# Replacements in an antibody Fv against an OmpR/PhoB-type domain

The target was an OmpR/PhoB-type domain-containing protein from Vibrionales.

Target sequence: MNHTIDFSGLLIDTNSRTITNQQGNRIALRPQVLSVLCLLVENIGKPITKEHIIDVCWDGELSSPHALANVIYNLRNVFARLRTPHIQILTVTKFGYALSIKEGVLV

Starting Fv, with heavy (HC) and light (LC) chains each numbered sequentially: VH: QVQLVQSGAEVKKPGASVKVSCKASGYTFDYDFINWMRQAPGQGLEWMGWIQEVSGGTTYADKFQGRVTFTLDTSISTAYMELSRLRSDDTAVYYCARSDGDRWTPDYWGQGTLVTVSS VL: DVVMTQSPLSLPVTLGQPASISCRSSQSVLYSEENTQLHWYLQKPGQSPQLLIYLASKRFSGVPDRFSGSGSGTDFTLKISRVEAEDVGVYYCMQNVHEPYTFGQGTKLEIK

All structures and binding effects described here were computed, and none was measured.

Step 1. LC N35H replaced an asparagine in CDR-L1 that lay against target Tyr73. The binder with this replacement was predicted to roughly match the starting design, which remained the incumbent. Histidine rested on the same tyrosine, suggesting that either side chain could supply this contact.

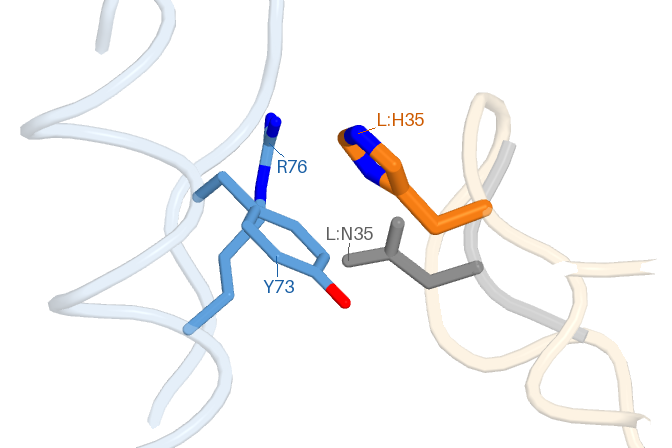
LC N35H beside target Tyr73 and Arg76, with the old side chain gray, the new one orange and target residues blue. Only one of the repeated predictions is pictured each time, with dashes for its possible hydrogen bonds; some don't hold up in repeat predictions, and the text doesn't count them.

Step 2. HC S55W changed a CDR-H2 serine whose backbone hydrogen-bonded to target Arg26. The predicted effect on binding was negative, and serine stayed. Tryptophan only grazed Arg26, and hydrogen bonds from HC Thr58 to target Asn25 and from LC Tyr31 to target Arg76 disappeared. The bulky ring may have displaced the loop.

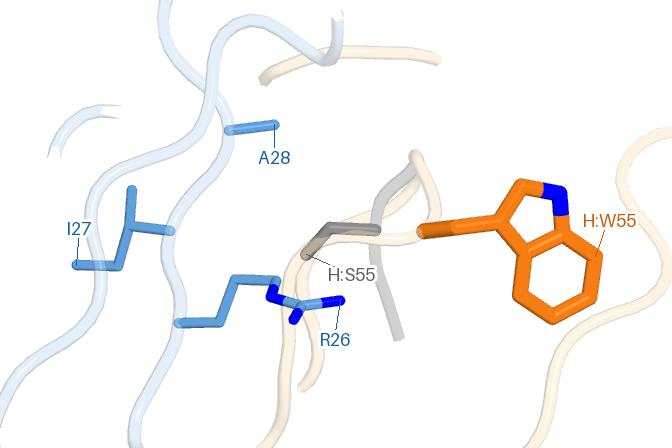
HC S55W with target Arg26, Ile27 and Ala28.

Step 3. HC V54I/G57Q/W104Q altered two CDR-H2 residues that brushed target Ala28 and Arg26, plus a CDR-H3 tryptophan that contacted target Asn77, Ala80 and Arg81. The variant was modelled as a far weaker binder than the incumbent and was dropped. It could not be placed reliably on the target. Losing the large ring was a plausible cause, although no replacement was tested alone.

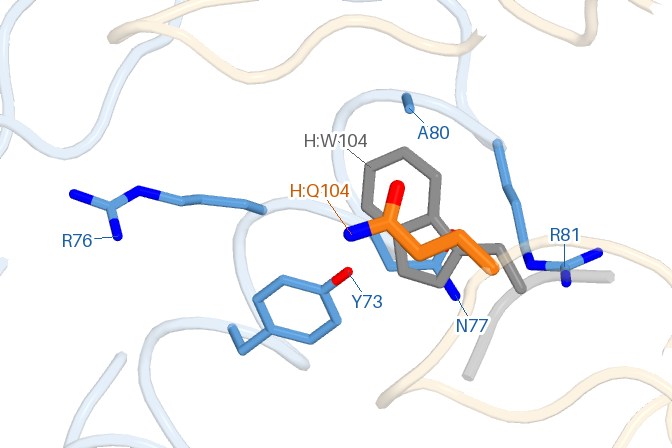
HC W104Q with target Asn77, Ala80 and Arg81.

Step 4. HC Q52E put an acid in place of a CDR-H2 glutamine that lay across target Ile27 and Ala28 and hydrogen-bonded to the Ala28 backbone. The computed reading was a probable large loss in affinity, so glutamine stayed. No dependable binding geometry emerged. Glutamate has a similar shape but is charged and lacks the amide hydrogens, which may have made it a poor partner for this strand.

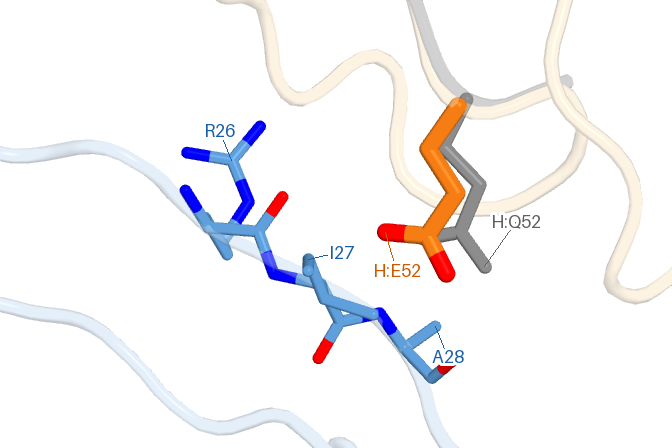
HC Q52E laid onto the incumbent's pose, beside target Arg26, Ile27 and Ala28.

Step 5. LC Y31L replaced a CDR-L1 tyrosine that touched target Arg76 and Ala80 and hydrogen-bonded to the Arg76 backbone. This binder was predicted to outbind the incumbent and took its place. Leucine settled against target Asn77 and Ala80. Hydrogen bonds formed from HC Thr59 to target Asn25 and from LC Gln37 to target Arg81, while HC Asp32 lost its salt bridge to target Arg30. A smaller nonpolar side chain probably fitted this helix face better.

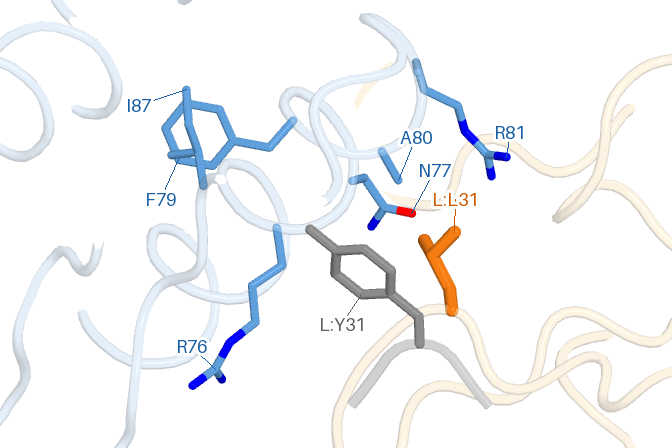
LC Y31L with target Arg76, Asn77, Ala80 and Arg81.

Step 6. LC N35L changed the asparagine that now both touched and hydrogen-bonded to target Tyr73. The modelled effect on binding was about neutral, and the incumbent stood. Leucine kept the ring contact without the hydrogen bond, so that bond probably contributed little.

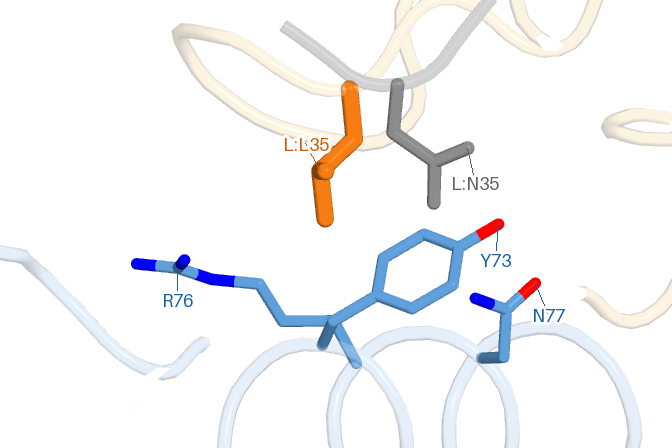
LC N35L with target Tyr73, Arg76 and Asn77.

Step 7. HC F33Q exchanged a CDR-H1 phenylalanine that rested on target Ile27. The variant was predicted to be a much weaker binder than the incumbent and was set aside. Glutamine made no lasting contact with the target. The isoleucine side chain offers only hydrocarbon, which a polar amide was presumably ill suited to cover.

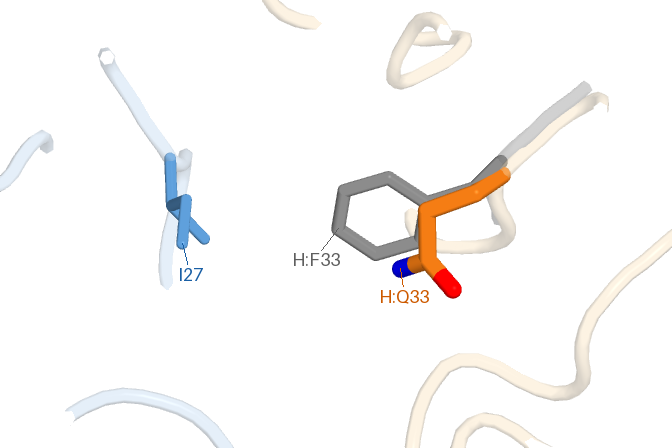
HC F33Q with target Ile27.

Step 8. HC W50M replaced a CDR-H2 tryptophan that also leaned on target Ile27. The prediction pointed to a large loss in affinity, and tryptophan was retained. Methionine found no stable contact, HC Phe33 came away from Ile27, and HC Thr58 and Thr59 lost their hydrogen bonds to target Asn25. The rigid ring seemed to support the surrounding patch in a way that a flexible chain could not.

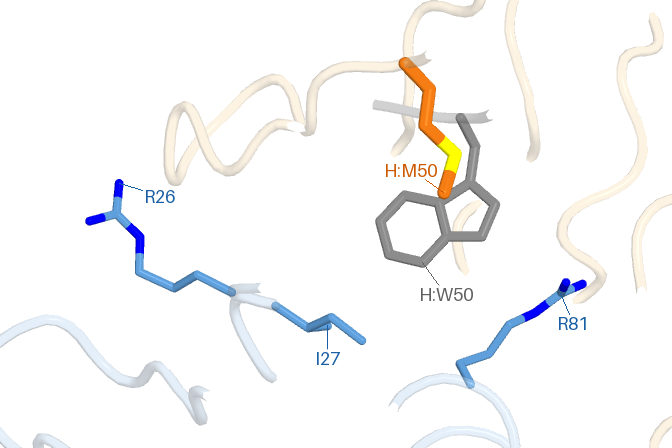
HC W50M with target Arg26, Ile27 and Arg81.

Step 9. LC V97L lengthened a CDR-L3 valine that only skimmed target Arg81. The binder carrying it was predicted to outbind the incumbent, and the replacement was carried forward with LC Y31L. Leucine itself just reached target Ala80. However, HC Trp50 now met target Arg81, and HC Trp104 gained contact with target Tyr73 and a hydrogen bond to target Asn74. The benefit may therefore have been indirect, through repositioning of the tryptophans.

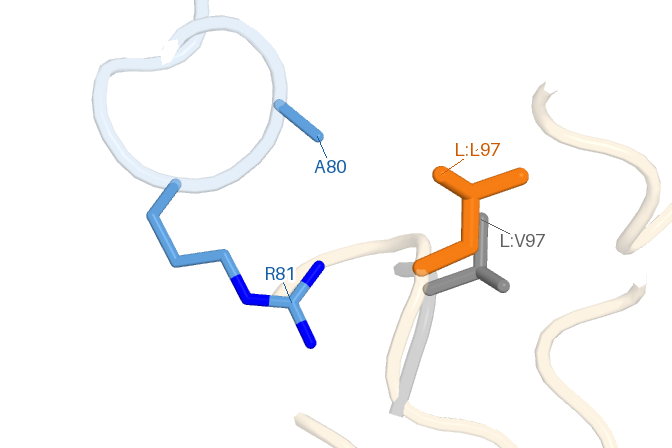
LC V97L with target Ala80 and Arg81.

Step 10. LC L31K put a charge where leucine lay against target Arg76, Asn77 and Ala80. The computed effect on binding was strongly negative, and leucine stayed. Lysine hydrogen-bonded to Asn77 but gave up the packing, and HC Trp104 lost its hold on target Tyr73 and its bond to Asn74. A positive charge was probably unwelcome among the arginines of this helix.

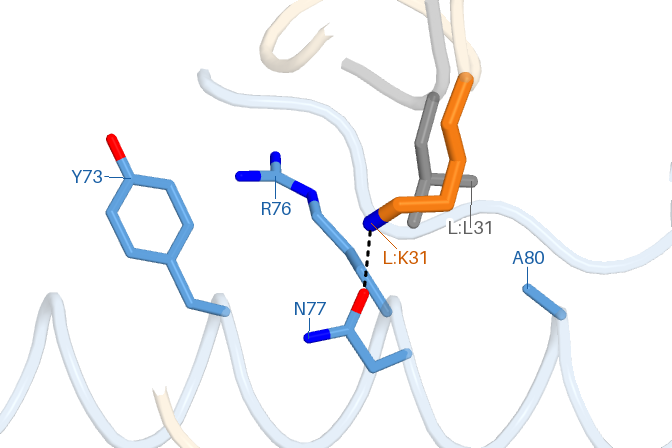
LC L31K with target Tyr73, Arg76, Asn77 and Ala80.

Step 11. LC N35H was tried on the current incumbent, where asparagine still touched target Tyr73. The variant was predicted to bind much like the incumbent and was not adopted. Histidine kept the contact, while LC Leu31 and Gln37 traded other partners for Tyr73. These shifts apparently balanced out.

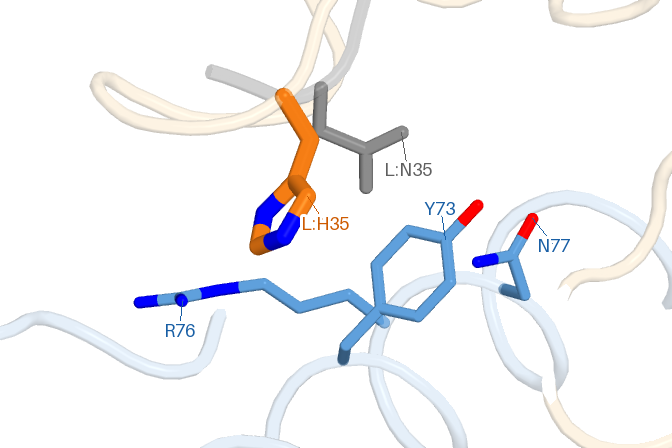
LC N35H with target Tyr73, Arg76 and Asn77.

Step 12. HC F33L/S55E came together with LC L31S. The phenylalanine had covered target Ile27, the serine backbone had bonded to target Arg26, and the leucine had touched target Arg76, Asn77 and Ala80. The computed reading was a probable steep fall in affinity, and none was kept. HC Leu33 and LC Ser31 made no persistent contact, and HC Glu55 hardly reached Arg26. HC Trp50 and Gln52 also left Ile27. Reduced packing on both strand and helix was a likely cause, but the individual effects could not be separated.

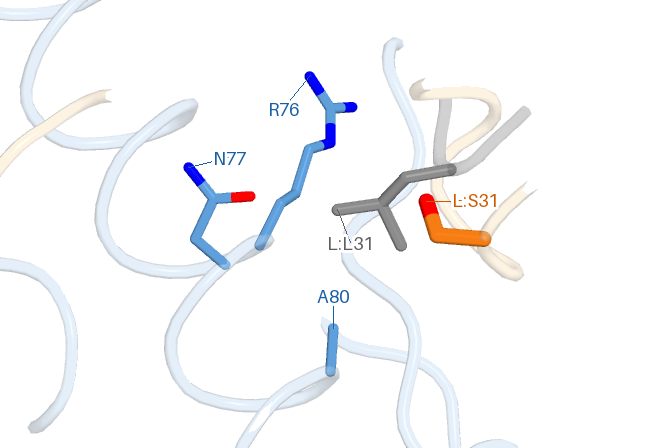
LC L31S with target Arg76, Asn77 and Ala80.

Step 13. LC S32D replaced a CDR-L1 serine that sat against target Arg76. This binder was expected to roughly match the incumbent, which stayed. Aspartate kept the contact and added a salt bridge to Arg76, while LC Leu31 moved from target Asn77 and Ala80 toward Tyr73. That shift, or the cost of stripping water from the charges, may have cancelled any benefit.

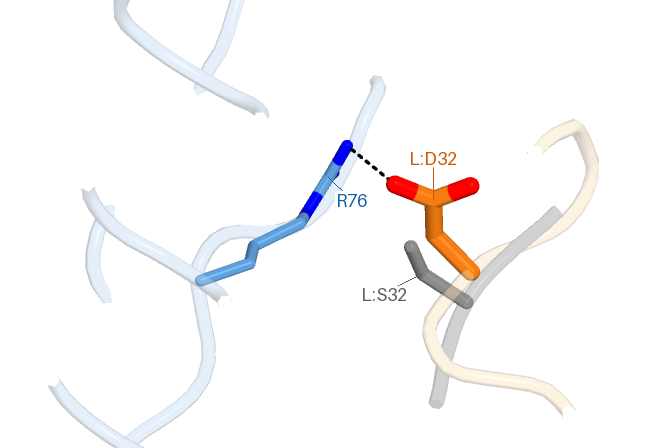
LC S32D with target Arg76.

Step 14. HC Q52E was combined with LC S32D/Q37R. HC Gln52 had engaged target Ile27 and Ala28, LC Ser32 had touched target Arg76, and LC Gln37 in CDR-L1 had hydrogen-bonded to target Asn77 and Arg81. The predicted effect on binding was strongly negative, and the set was discarded. The modelling gave no trustworthy complex. Judging from step 4, HC Q52E could have been enough, leaving the effect of LC Q37R unknown.

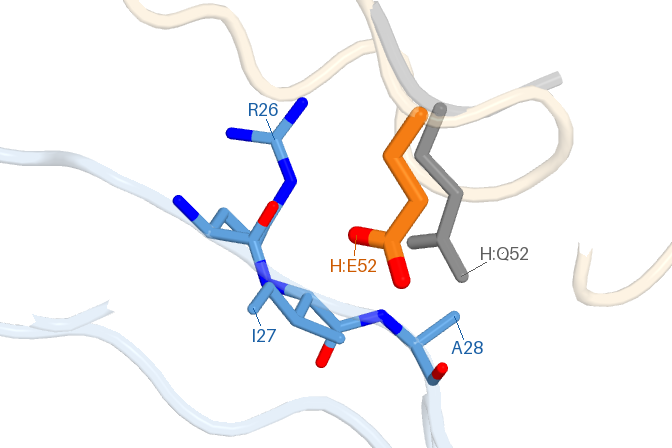
HC Q52E, with the variant laid onto the incumbent's pose, beside target Arg26, Ile27 and Ala28.

Step 15. HC Q52E was then made alone, at the glutamine that still spanned target Ile27 and Ala28 and bonded to the Ala28 backbone. The variant was computed to be a far weaker binder than the incumbent and was rejected. This time glutamate retained those interactions, so local contacts did not explain the result. Farther away, HC Arg103 and Trp104 lost contacts at target Tyr73 and Asn74. A penalty for partly burying the charge would fit all the variants that carried it.

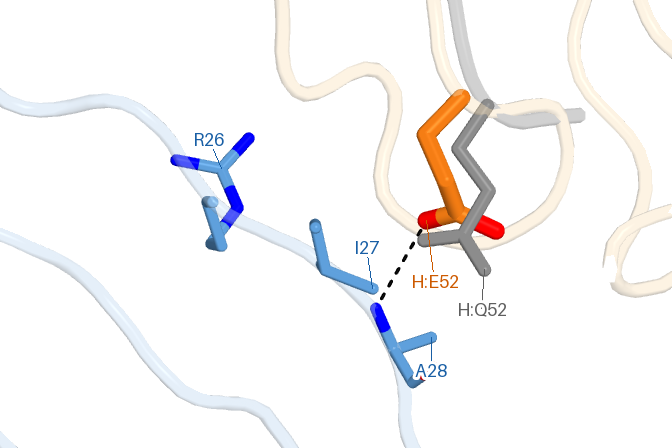
HC Q52E with target Arg26, Ile27 and Ala28.

Step 16. HC Y31T/D102E was paired with LC Y101Q. HC Tyr31 in CDR-H1 had stretched along target Ala28, Leu29 and Arg30, whereas HC Asp102 had only brushed target Tyr73 and Asn74, and LC Tyr101 had grazed target Arg81. The prediction indicated a probable loss in affinity, and the incumbent held. All three new side chains made only marginal contact. Removing the HC Tyr31 ring was the clearest local change, though its share was not isolated.

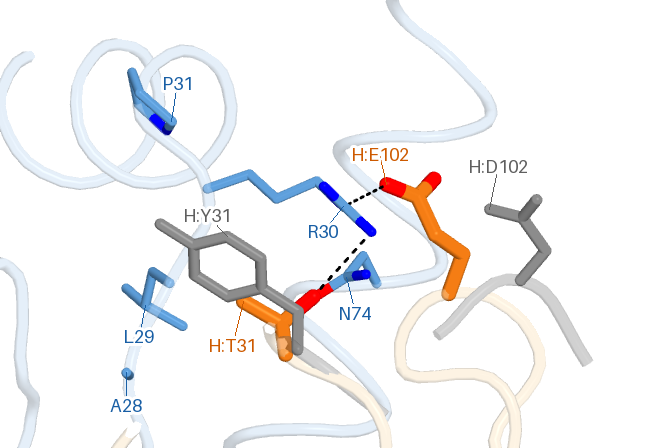
HC Y31T/D102E with target Ala28, Leu29, Arg30, Pro31 and Asn74.

Step 17. HC S99T/G101D/R103V changed CDR-H3, where the serine had no regular target partner and the glycine and arginine backbones hydrogen-bonded to target Asn74 and Tyr73, respectively. This binder was predicted to outbind the incumbent and succeeded it. HC Asp101 formed a salt bridge with target Arg30, HC Val103 lightly touched Tyr73, and HC Thr99 stayed clear. The HC Asp102 backbone took over the bond to Tyr73. Adding an acid and removing a positive charge plausibly suited this arginine-rich surface, but the credit belonged to the set.

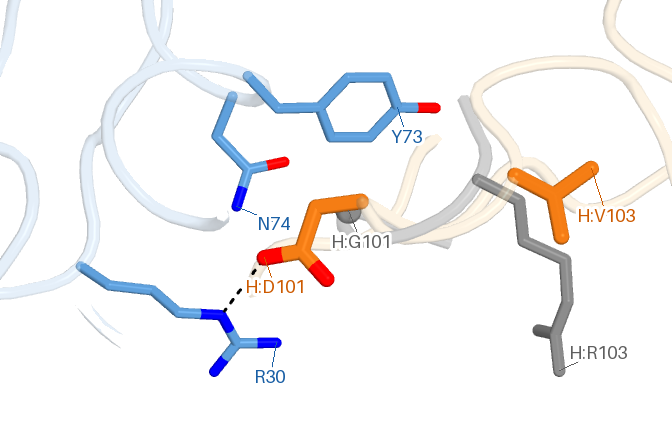
HC G101D/R103V with target Arg30, Tyr73 and Asn74.

The best design overall carried HC S99T/G101D/R103V and LC Y31L/V97L. It was predicted to bind far better than the start, with a confidently modelled interface.

Final sequence: VH: QVQLVQSGAEVKKPGASVKVSCKASGYTFDYDFINWMRQAPGQGLEWMGWIQEVSGGTTYADKFQGRVTFTLDTSISTAYMELSRLRSDDTAVYYCARTDDDVWTPDYWGQGTLVTVSS VL: DVVMTQSPLSLPVTLGQPASISCRSSQSVLLSEENTQLHWYLQKPGQSPQLLIYLASKRFSGVPDRFSGSGSGTDFTLKISRVEAEDVGVYYCMQNLHEPYTFGQGTKLEIK

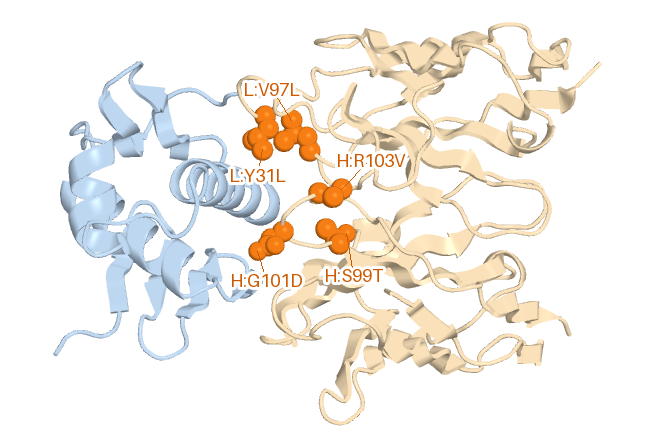
The whole final complex, with the target pale blue, the binder pale orange and side chains that differ from the start as orange spheres.

On the target strand around Ile27, the predictions favored aromatic rings at HC Phe33 and Trp50 and a neutral amide at HC Gln52. Small HC Ser55 was preferred to tryptophan beside target Arg26. On the target helix from Tyr73 to Arg81, they favored leucine at LC 31 and LC 97, with LC Gln37 supplying hydrogen bonds. Combined replacements gave less direct support to large rings at HC Tyr31 and Trp104, and to a more acidic CDR-H3 with HC Asp101 facing target Arg30.

LC 35 accepted asparagine, histidine or leucine, and a salt bridge from LC 32 brought no predicted gain. The changes to avoid, by these predictions, were an acid at HC 52, lysine at LC 31, great bulk at HC 55 and loss of the aromatic cover over target Ile27.